# Fitting a minibinder to a bacterial protein

A phenylalanine on the surface of the target, a polyhydroxyalkanoic acid system protein from Vibrionaceae, meets both the first and third helices of a 67-residue minibinder. Here we change that binder one residue at a time. All the structures and binding effects that follow are inferred by computation, and none has been observed in an experiment.

Target sequence: MTILIERHHDRAHDDITMLSEKIAGQLEQEYGLTWSWHDDKMHIKHSAAKGFLHAEEGKITIQLQLMGFAAAFFATTIESHITEQLDKHLLAS

Starting binder: SRELFRELWRLLKAGKRLVARKPPGALETLERAERDFLKKARRKGASESFQEEVRFNYAFLRHMLAQ

Co-folded model of the target and the binder:
Amino acid sequence: MTILIERHHDRAHDDITMLSEKIAGQLEQEYGLTWSWHDDKMHIKHSAAKGFLHAEEGKITIQLQLMGFAAAFFATTIESHITEQLDKHLLAS
Amino acid sequence: SRELFRELWRLLKAGKRLVARKPPGALETLERAERDFLKKARRKGASESFQEEVRFNYAFLRHMLAQ
Repeated sequence: MTILIERHHDRAHDDITMLSEKIAGQLEQEYGLTWSWHDDKMHIKHSAAKGFLHAEEGKITIQLQLMGFAAAFFATTIESHITEQLDKHLLAS
Repeated sequence: SRELFRELWRLLKAGKRLVARKPPGALETLERAERDFLKKARRKGASESFQEEVRFNYAFLRHMLAQ
């Protein structure tokens, strides 16, 4: 099960990087996802979900592959939650 | 194990029904079910990866309950 979320933005590179780290930090705190930067892509890892956040000029992309029970039970809930977090952070600044 | 897998499937299905109805004490019910299942899973030698998966799924049940 693959979640794909794309948003356009007008943020400077440093701002979108900071926003990406705030999102990842909240996901880590709440759900135990770990993350690390590999160039302009943040790799996201967990036994139930893996993927990336790609912070580009004018666009941010979040792609997560859900596995096991999360894919079976919570795909829509996870997508909605991550979408809400992305939109919230994009609005707040 | 297959038995842990089947039990977790049943528990998550029941948890989704619970959070849809939101009865009094639903949060405590979810927390107890997660705690009891993790204790059983650890006694049966479940991997840390499997335990992470359990906690992940229960976190979303709690999220749904809070909606």

That phenylalanine is the target's F69, which forms an aromatic patch with F73 and F74. The binder's helix 1 lies against this patch. Helix 3 also touches it, then extends the interface to the target's Y31, the loop around S47, and the helix bearing T77, I78 and H81. Each step makes a mutation in the best design so far, and only improvements are carried forward.

1. H63Y replaces a helix 3 histidine that rests against the target's H81. Predicted binding is about the same as for the starting design, so histidine stays. The tyrosine keeps the H81 contact, reaches the target's T77 and forms a hydrogen bond with its E84. These additions bring no clear benefit, perhaps because water already satisfies the polar groups in the unbound proteins.

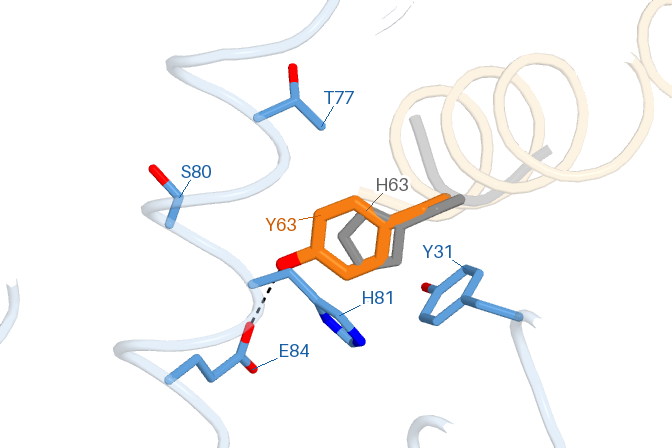
H63Y, with the old side chain in gray, the new one in orange, and target residues including T77, H81 and E84 in blue. In every panel, a dashed line is a polar contact in that particular model; a bond that most other predictions lack is treated as absent in the text.

2. L61Y puts tyrosine in place of a helix 3 leucine that touches the target's F74. The result is a far poorer predicted binder, and it cannot be placed on the target with confidence. A plausible reading is that the long, rigid ring fails to fit where leucine does.

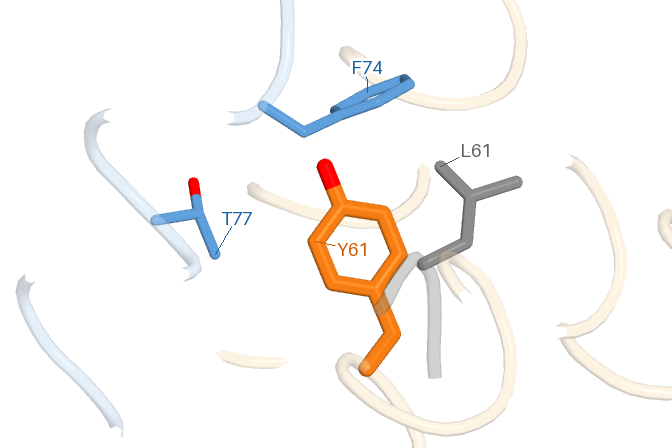
L61Y beside the target's F74 and T77.

3. E53Q removes the charge from a helix 3 glutamate that lies against the target's F69 and hydrogen bonds to its backbone. Predicted binding is essentially unchanged, and glutamate is retained. The glutamine shifts to the target's S47 and A48, while the binder's E52 gains a hydrogen bond to S47 and its L12 loses touch with target F74. The gains at the loop may offset the losses at the aromatic patch.

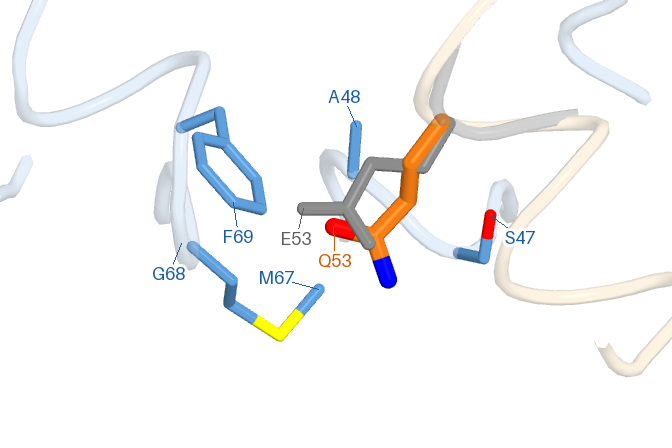
E53Q with the target's S47, A48 and F69.

4. N57T changes a helix 3 asparagine that sits against the target's F69 and F74 and hydrogen bonds to the backbone of A70. The mutation is computed to be strongly unfavorable, with no reliable bound arrangement. Threonine is small, but it branches right next to the backbone, which may crowd this spot.

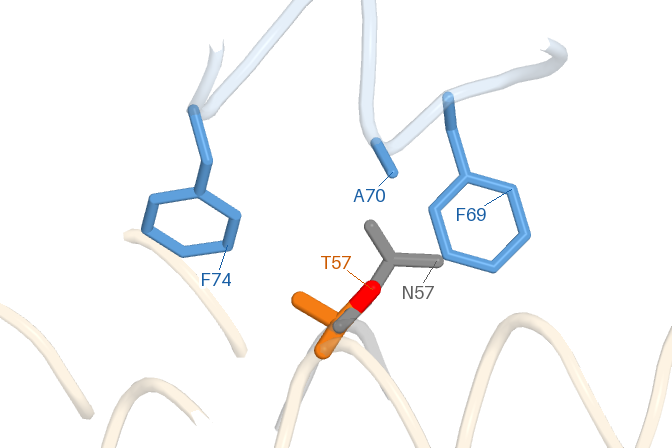
N57T among the target's F69, A70 and F74.

5. In helix 1, L8I swaps a leucine touching the target's F69 for its isomer. Predicted binding is much weaker, and the binder's position becomes uncertain. Size and hydrophobicity hardly change, so shape is the likely cause: isoleucine branches closer to the backbone and is somewhat less comfortable in a helix.

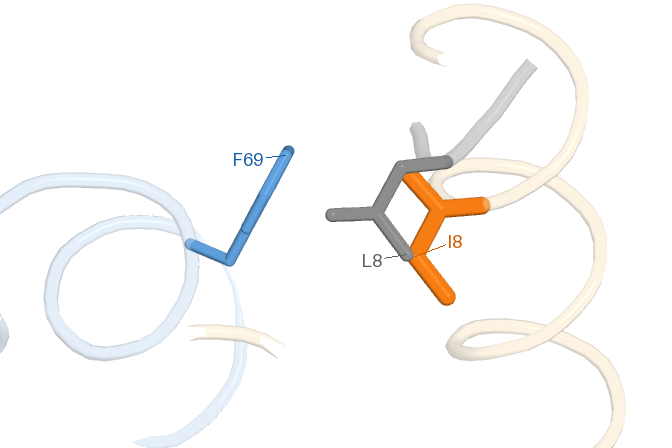
L8I next to the target's F69.

6. W9F shrinks the helix 1 tryptophan that spans the target's F69, A72 and F73. This is predicted to destabilize the complex substantially. Phenylalanine still meets F69 and F73 but no longer reaches A72, and the binder's E53 stops packing against F69. Tryptophan's broader ring system probably covers this surface more completely.

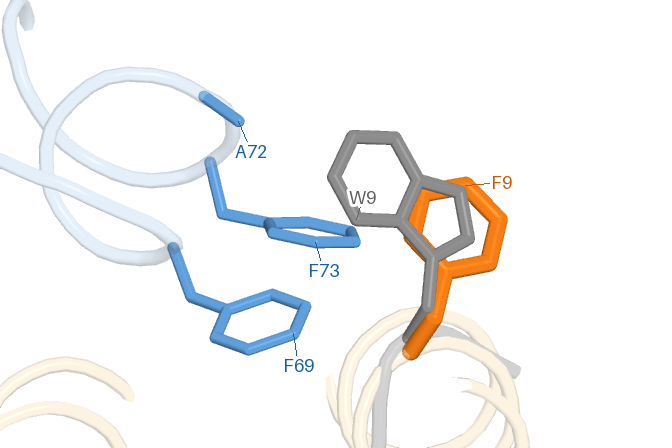
W9F against the target's F69, A72 and F73.

7. N57Y introduces an aromatic ring where asparagine contacts the target's F69, F74 and A70 backbone. The variant is a much poorer predicted binder. Tyrosine touches the same residues, without the hydrogen bond, and its neighbors rearrange. The binder's E53 loses its hold on target F69 and K16 leaves target F74, while E52 and E53 pick up contacts at the target's S47 loop. The ring seems to fit only by disturbing the surrounding interface.

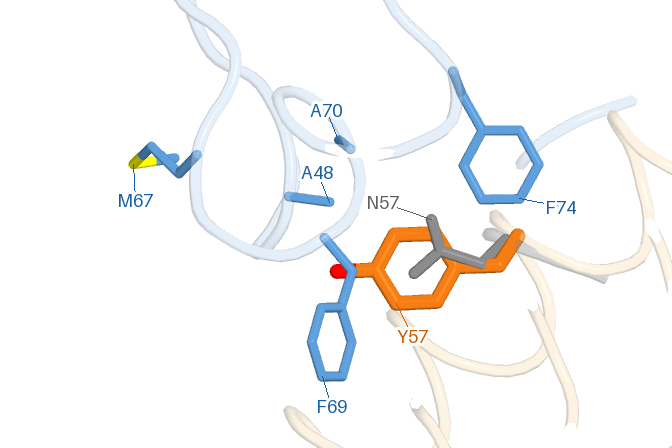
N57Y with the target's A48, M67, F69, A70 and F74.

8. E53T shortens the glutamate that hydrogen bonds to the backbone of the target's F69. Predicted binding is far weaker. Threonine still touches F69, but the bond is gone and the binder's F56 loses contact with target I78. Unlike glutamine, it brings no new loop contacts, which may leave the loss uncompensated.

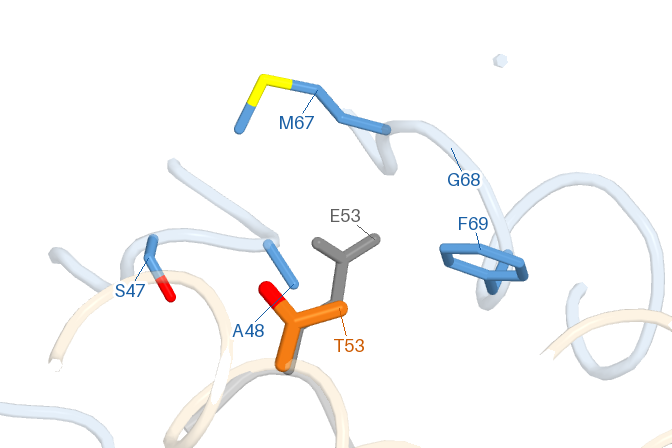
E53T near the target's S47, G68 and F69.

9. N57I places a hydrophobic side chain where asparagine meets the target's F69 and F74 and bonds to the A70 backbone. It is computed to be highly unfavorable, and no convincing complex emerges. Isoleucine shares threonine's early branch, suggesting that a greasy side chain cannot make up for an awkward shape here.

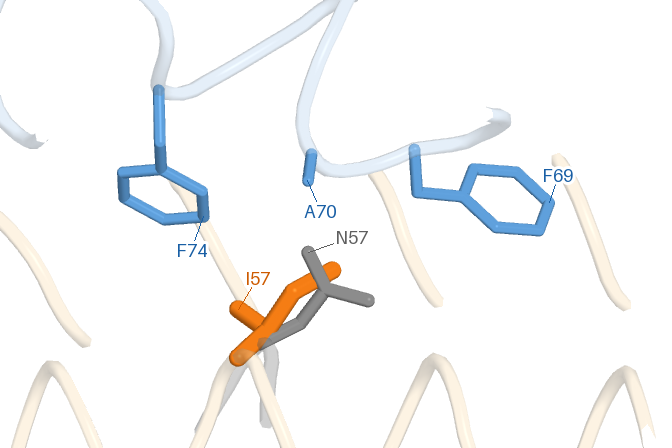
N57I beside the target's F69, A70 and F74.

10. N57W gives the same position, next to the target's F69, A70 and F74, the largest side chain available. Predicted binding is much weaker. Tryptophan settles against the target's A70, A71 and F74, and helix 1 contacts shift: W9 trades target A72 for A70, L12 loses target F73, and K16 loses target F74. As with tyrosine, bulk appears to unsettle the nearby packing.

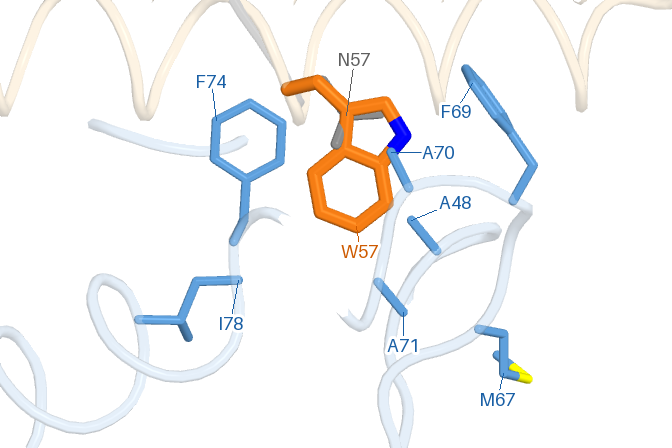
N57W with target residues including F69, A70, A71 and F74.

11. L61P substitutes proline for the leucine lying against the target's F74. The mutation is predicted to destabilize the complex severely, leaving no trustworthy model of the bound state. Proline lacks the backbone hydrogen needed for helical hydrogen bonding, so it probably distorts helix 3.

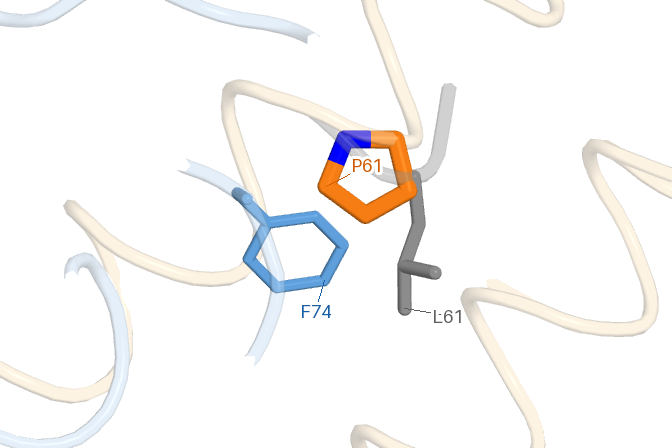
L61P next to the target's F74.

12. N57S trims the asparagine that touches the target's F69 and F74 and bonds to the A70 backbone. This is a better predicted binder, and it replaces the starting sequence as the best design so far. Serine touches only F74, so the bond to A70 is evidently dispensable. The binder's E52 now hydrogen bonds to target S47 as the backbone of S49 lets go, while K16 and E53 lose some packing on the aromatic patch. Taken together, the variants suggest that position 57 suits a small side chain without an early branch.

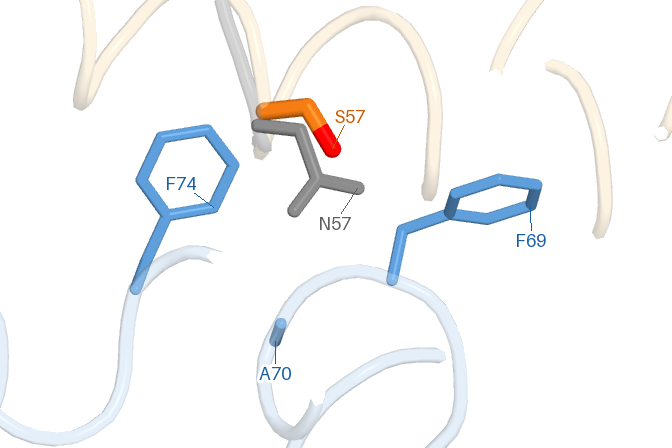
N57S among the target's F69, A70 and F74.

13. E53Q is now made alongside S57, in a design where the glutamate still hydrogen bonds to the target's F69 backbone. Predicted binding is weaker, so E53 stays. Glutamine gives up that bond to touch target S47, and the binder's S49 regains its backbone bond there. The contrast with step 3 may arise because E52 already bonds to S47, so that compensation is no longer there to be gained.

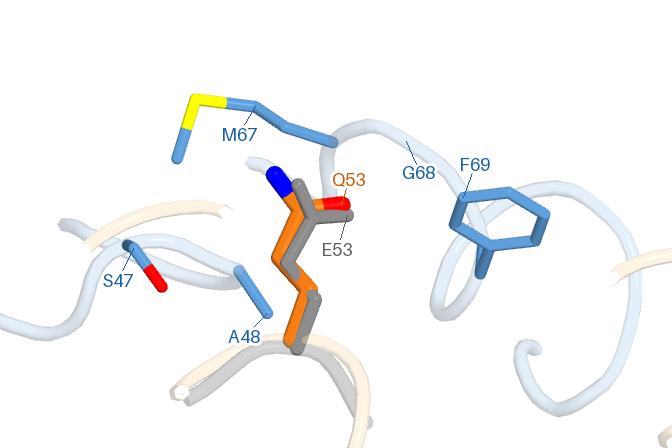
E53Q with the target's S47, A48, M67, G68 and F69.

14. F5D replaces a helix 1 phenylalanine touching the target's F69 with a small, negatively charged residue. The mutation is computed to be favorable and joins N57S in the best design so far. Aspartate still touches F69, and the binder's F60 gains a contact with target T77. The contacts do not readily explain the improvement, though an aromatic ring appears unnecessary here.

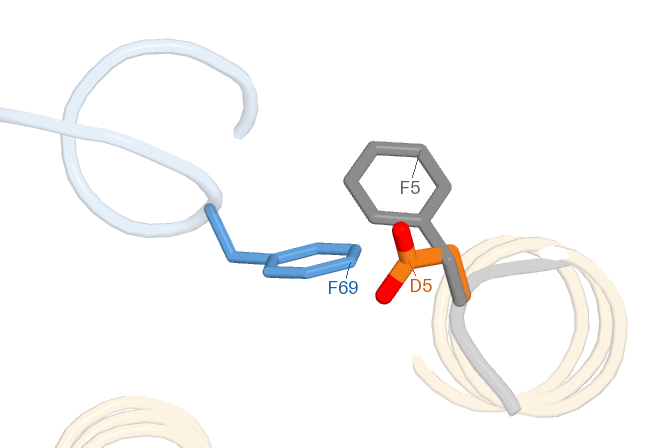
F5D beside the target's F69.

15. H63Y returns in the design carrying D5 and S57, where the histidine still rests on the target's H81. The change is computed to be roughly neutral and is not kept. Tyrosine again adds contact with target T77 and a hydrogen bond to target E84, a reminder that extra contacts need not strengthen predicted binding.

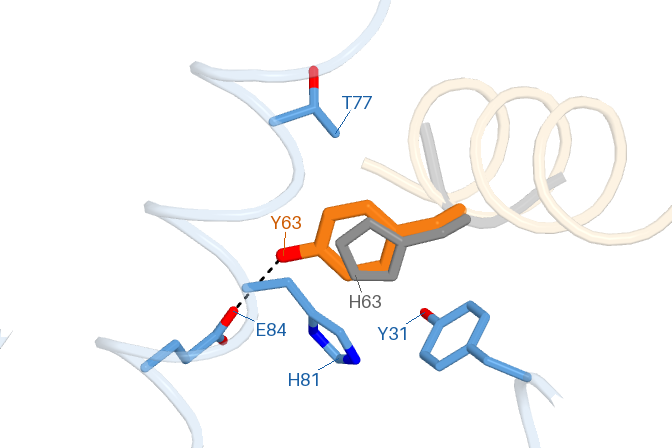
H63Y near the target's Y31, T77, H81 and E84.

16. F60A removes a helix 3 ring that contacts the target's Y31, F74, T77, I78 and H81. The mutation is predicted to stabilize the complex, and it is carried forward with F5D+N57S. Alanine touches only F74, but other binder residues gain: K16 returns to target F74, E52 bonds to the backbone of target S47, and F56 reaches target A49. Removing the ring may let the rest of the binder settle more snugly.

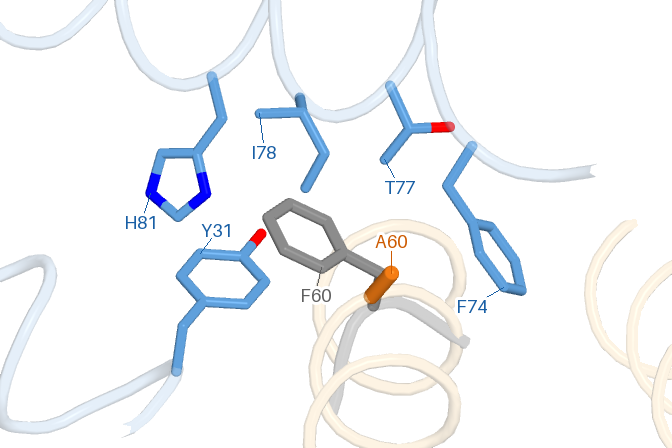
F60A with the target's Y31, F74, T77, I78 and H81.

17. M64S exchanges a methionine near the end of helix 3, lying against the target's F74 and T77, for a short polar residue. Predicted binding stays about level, and methionine remains. Serine forms a hydrogen bond with T77, which may balance the lost hydrophobic contact.

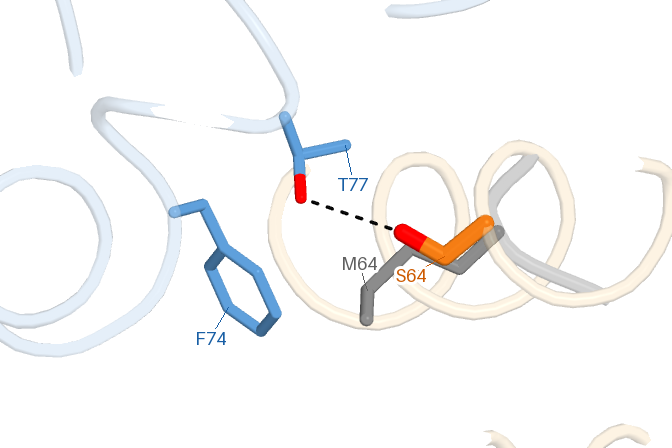
M64S beside the target's F74 and T77.

18. F56H alters the helix 3 phenylalanine nestled among the target's Y31, L33, H46, A48, A49, A70 and I78. The variant is a far poorer predicted binder, with no dependable placement on the target. Histidine is smaller and more polar, and this largely hydrophobic pocket probably does little to repay the cost of stripping water from it.

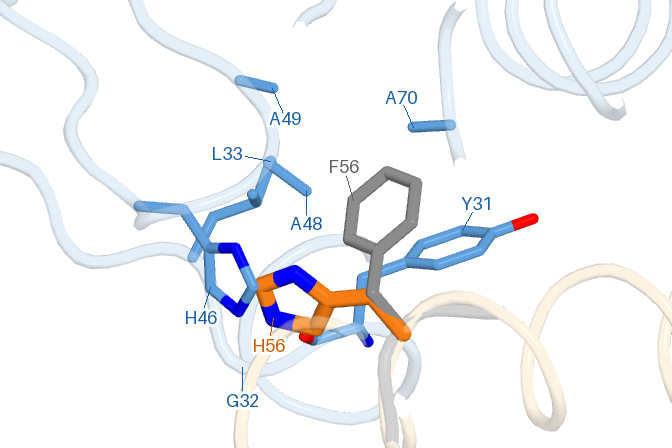
F56H laid onto the earlier design's pose, with target residues including Y31, L33, H46 and A70.

The best design overall comes from step 16 and carries F5D+N57S+F60A. It is a far better predicted binder than the starting design, and its interface is modelled with confidence.

Final binder: SRELDRELWRLLKAGKRLVARKPPGALETLERAERDFLKKARRKGASESFQEEVRFSYAALRHMLAQ

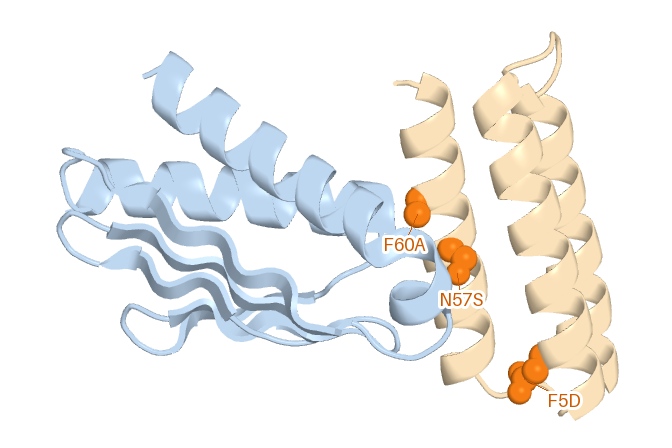
The final complex, with the target in pale blue, the binder in pale orange, and the side chains changed by F5D+N57S+F60A as orange spheres.

So what does this target want from a binder? The predictions favor hydrophobic side chains of particular shapes at a few positions. The binder's F56 fills the pocket lined by target Y31, L33 and I78, while its L8, W9 and L61 cover the aromatic patch of F69, F73 and F74. Binder residues L12, K13 and K16 also meet that patch, though they are untested. Among the polar contacts, glutamate is preferred at 53, where it bonds to the target's F69 backbone, and the final model has the binder's S49 and E52 bonding to target S47.

Beside these anchors, the predictions favor small residues: serine at 57, alanine over phenylalanine at 60, and aspartate over phenylalanine at 5. Positions 63 and 64 appear more forgiving, accepting tyrosine and serine respectively with little change. The predictions argue against large rings or early branching at 57, isoleucine at 8, a smaller ring at 9, threonine at 53, a polar ring at 56, and tyrosine or proline at 61. Overall, they favor a binder that keeps its anchors and leaves them room to settle.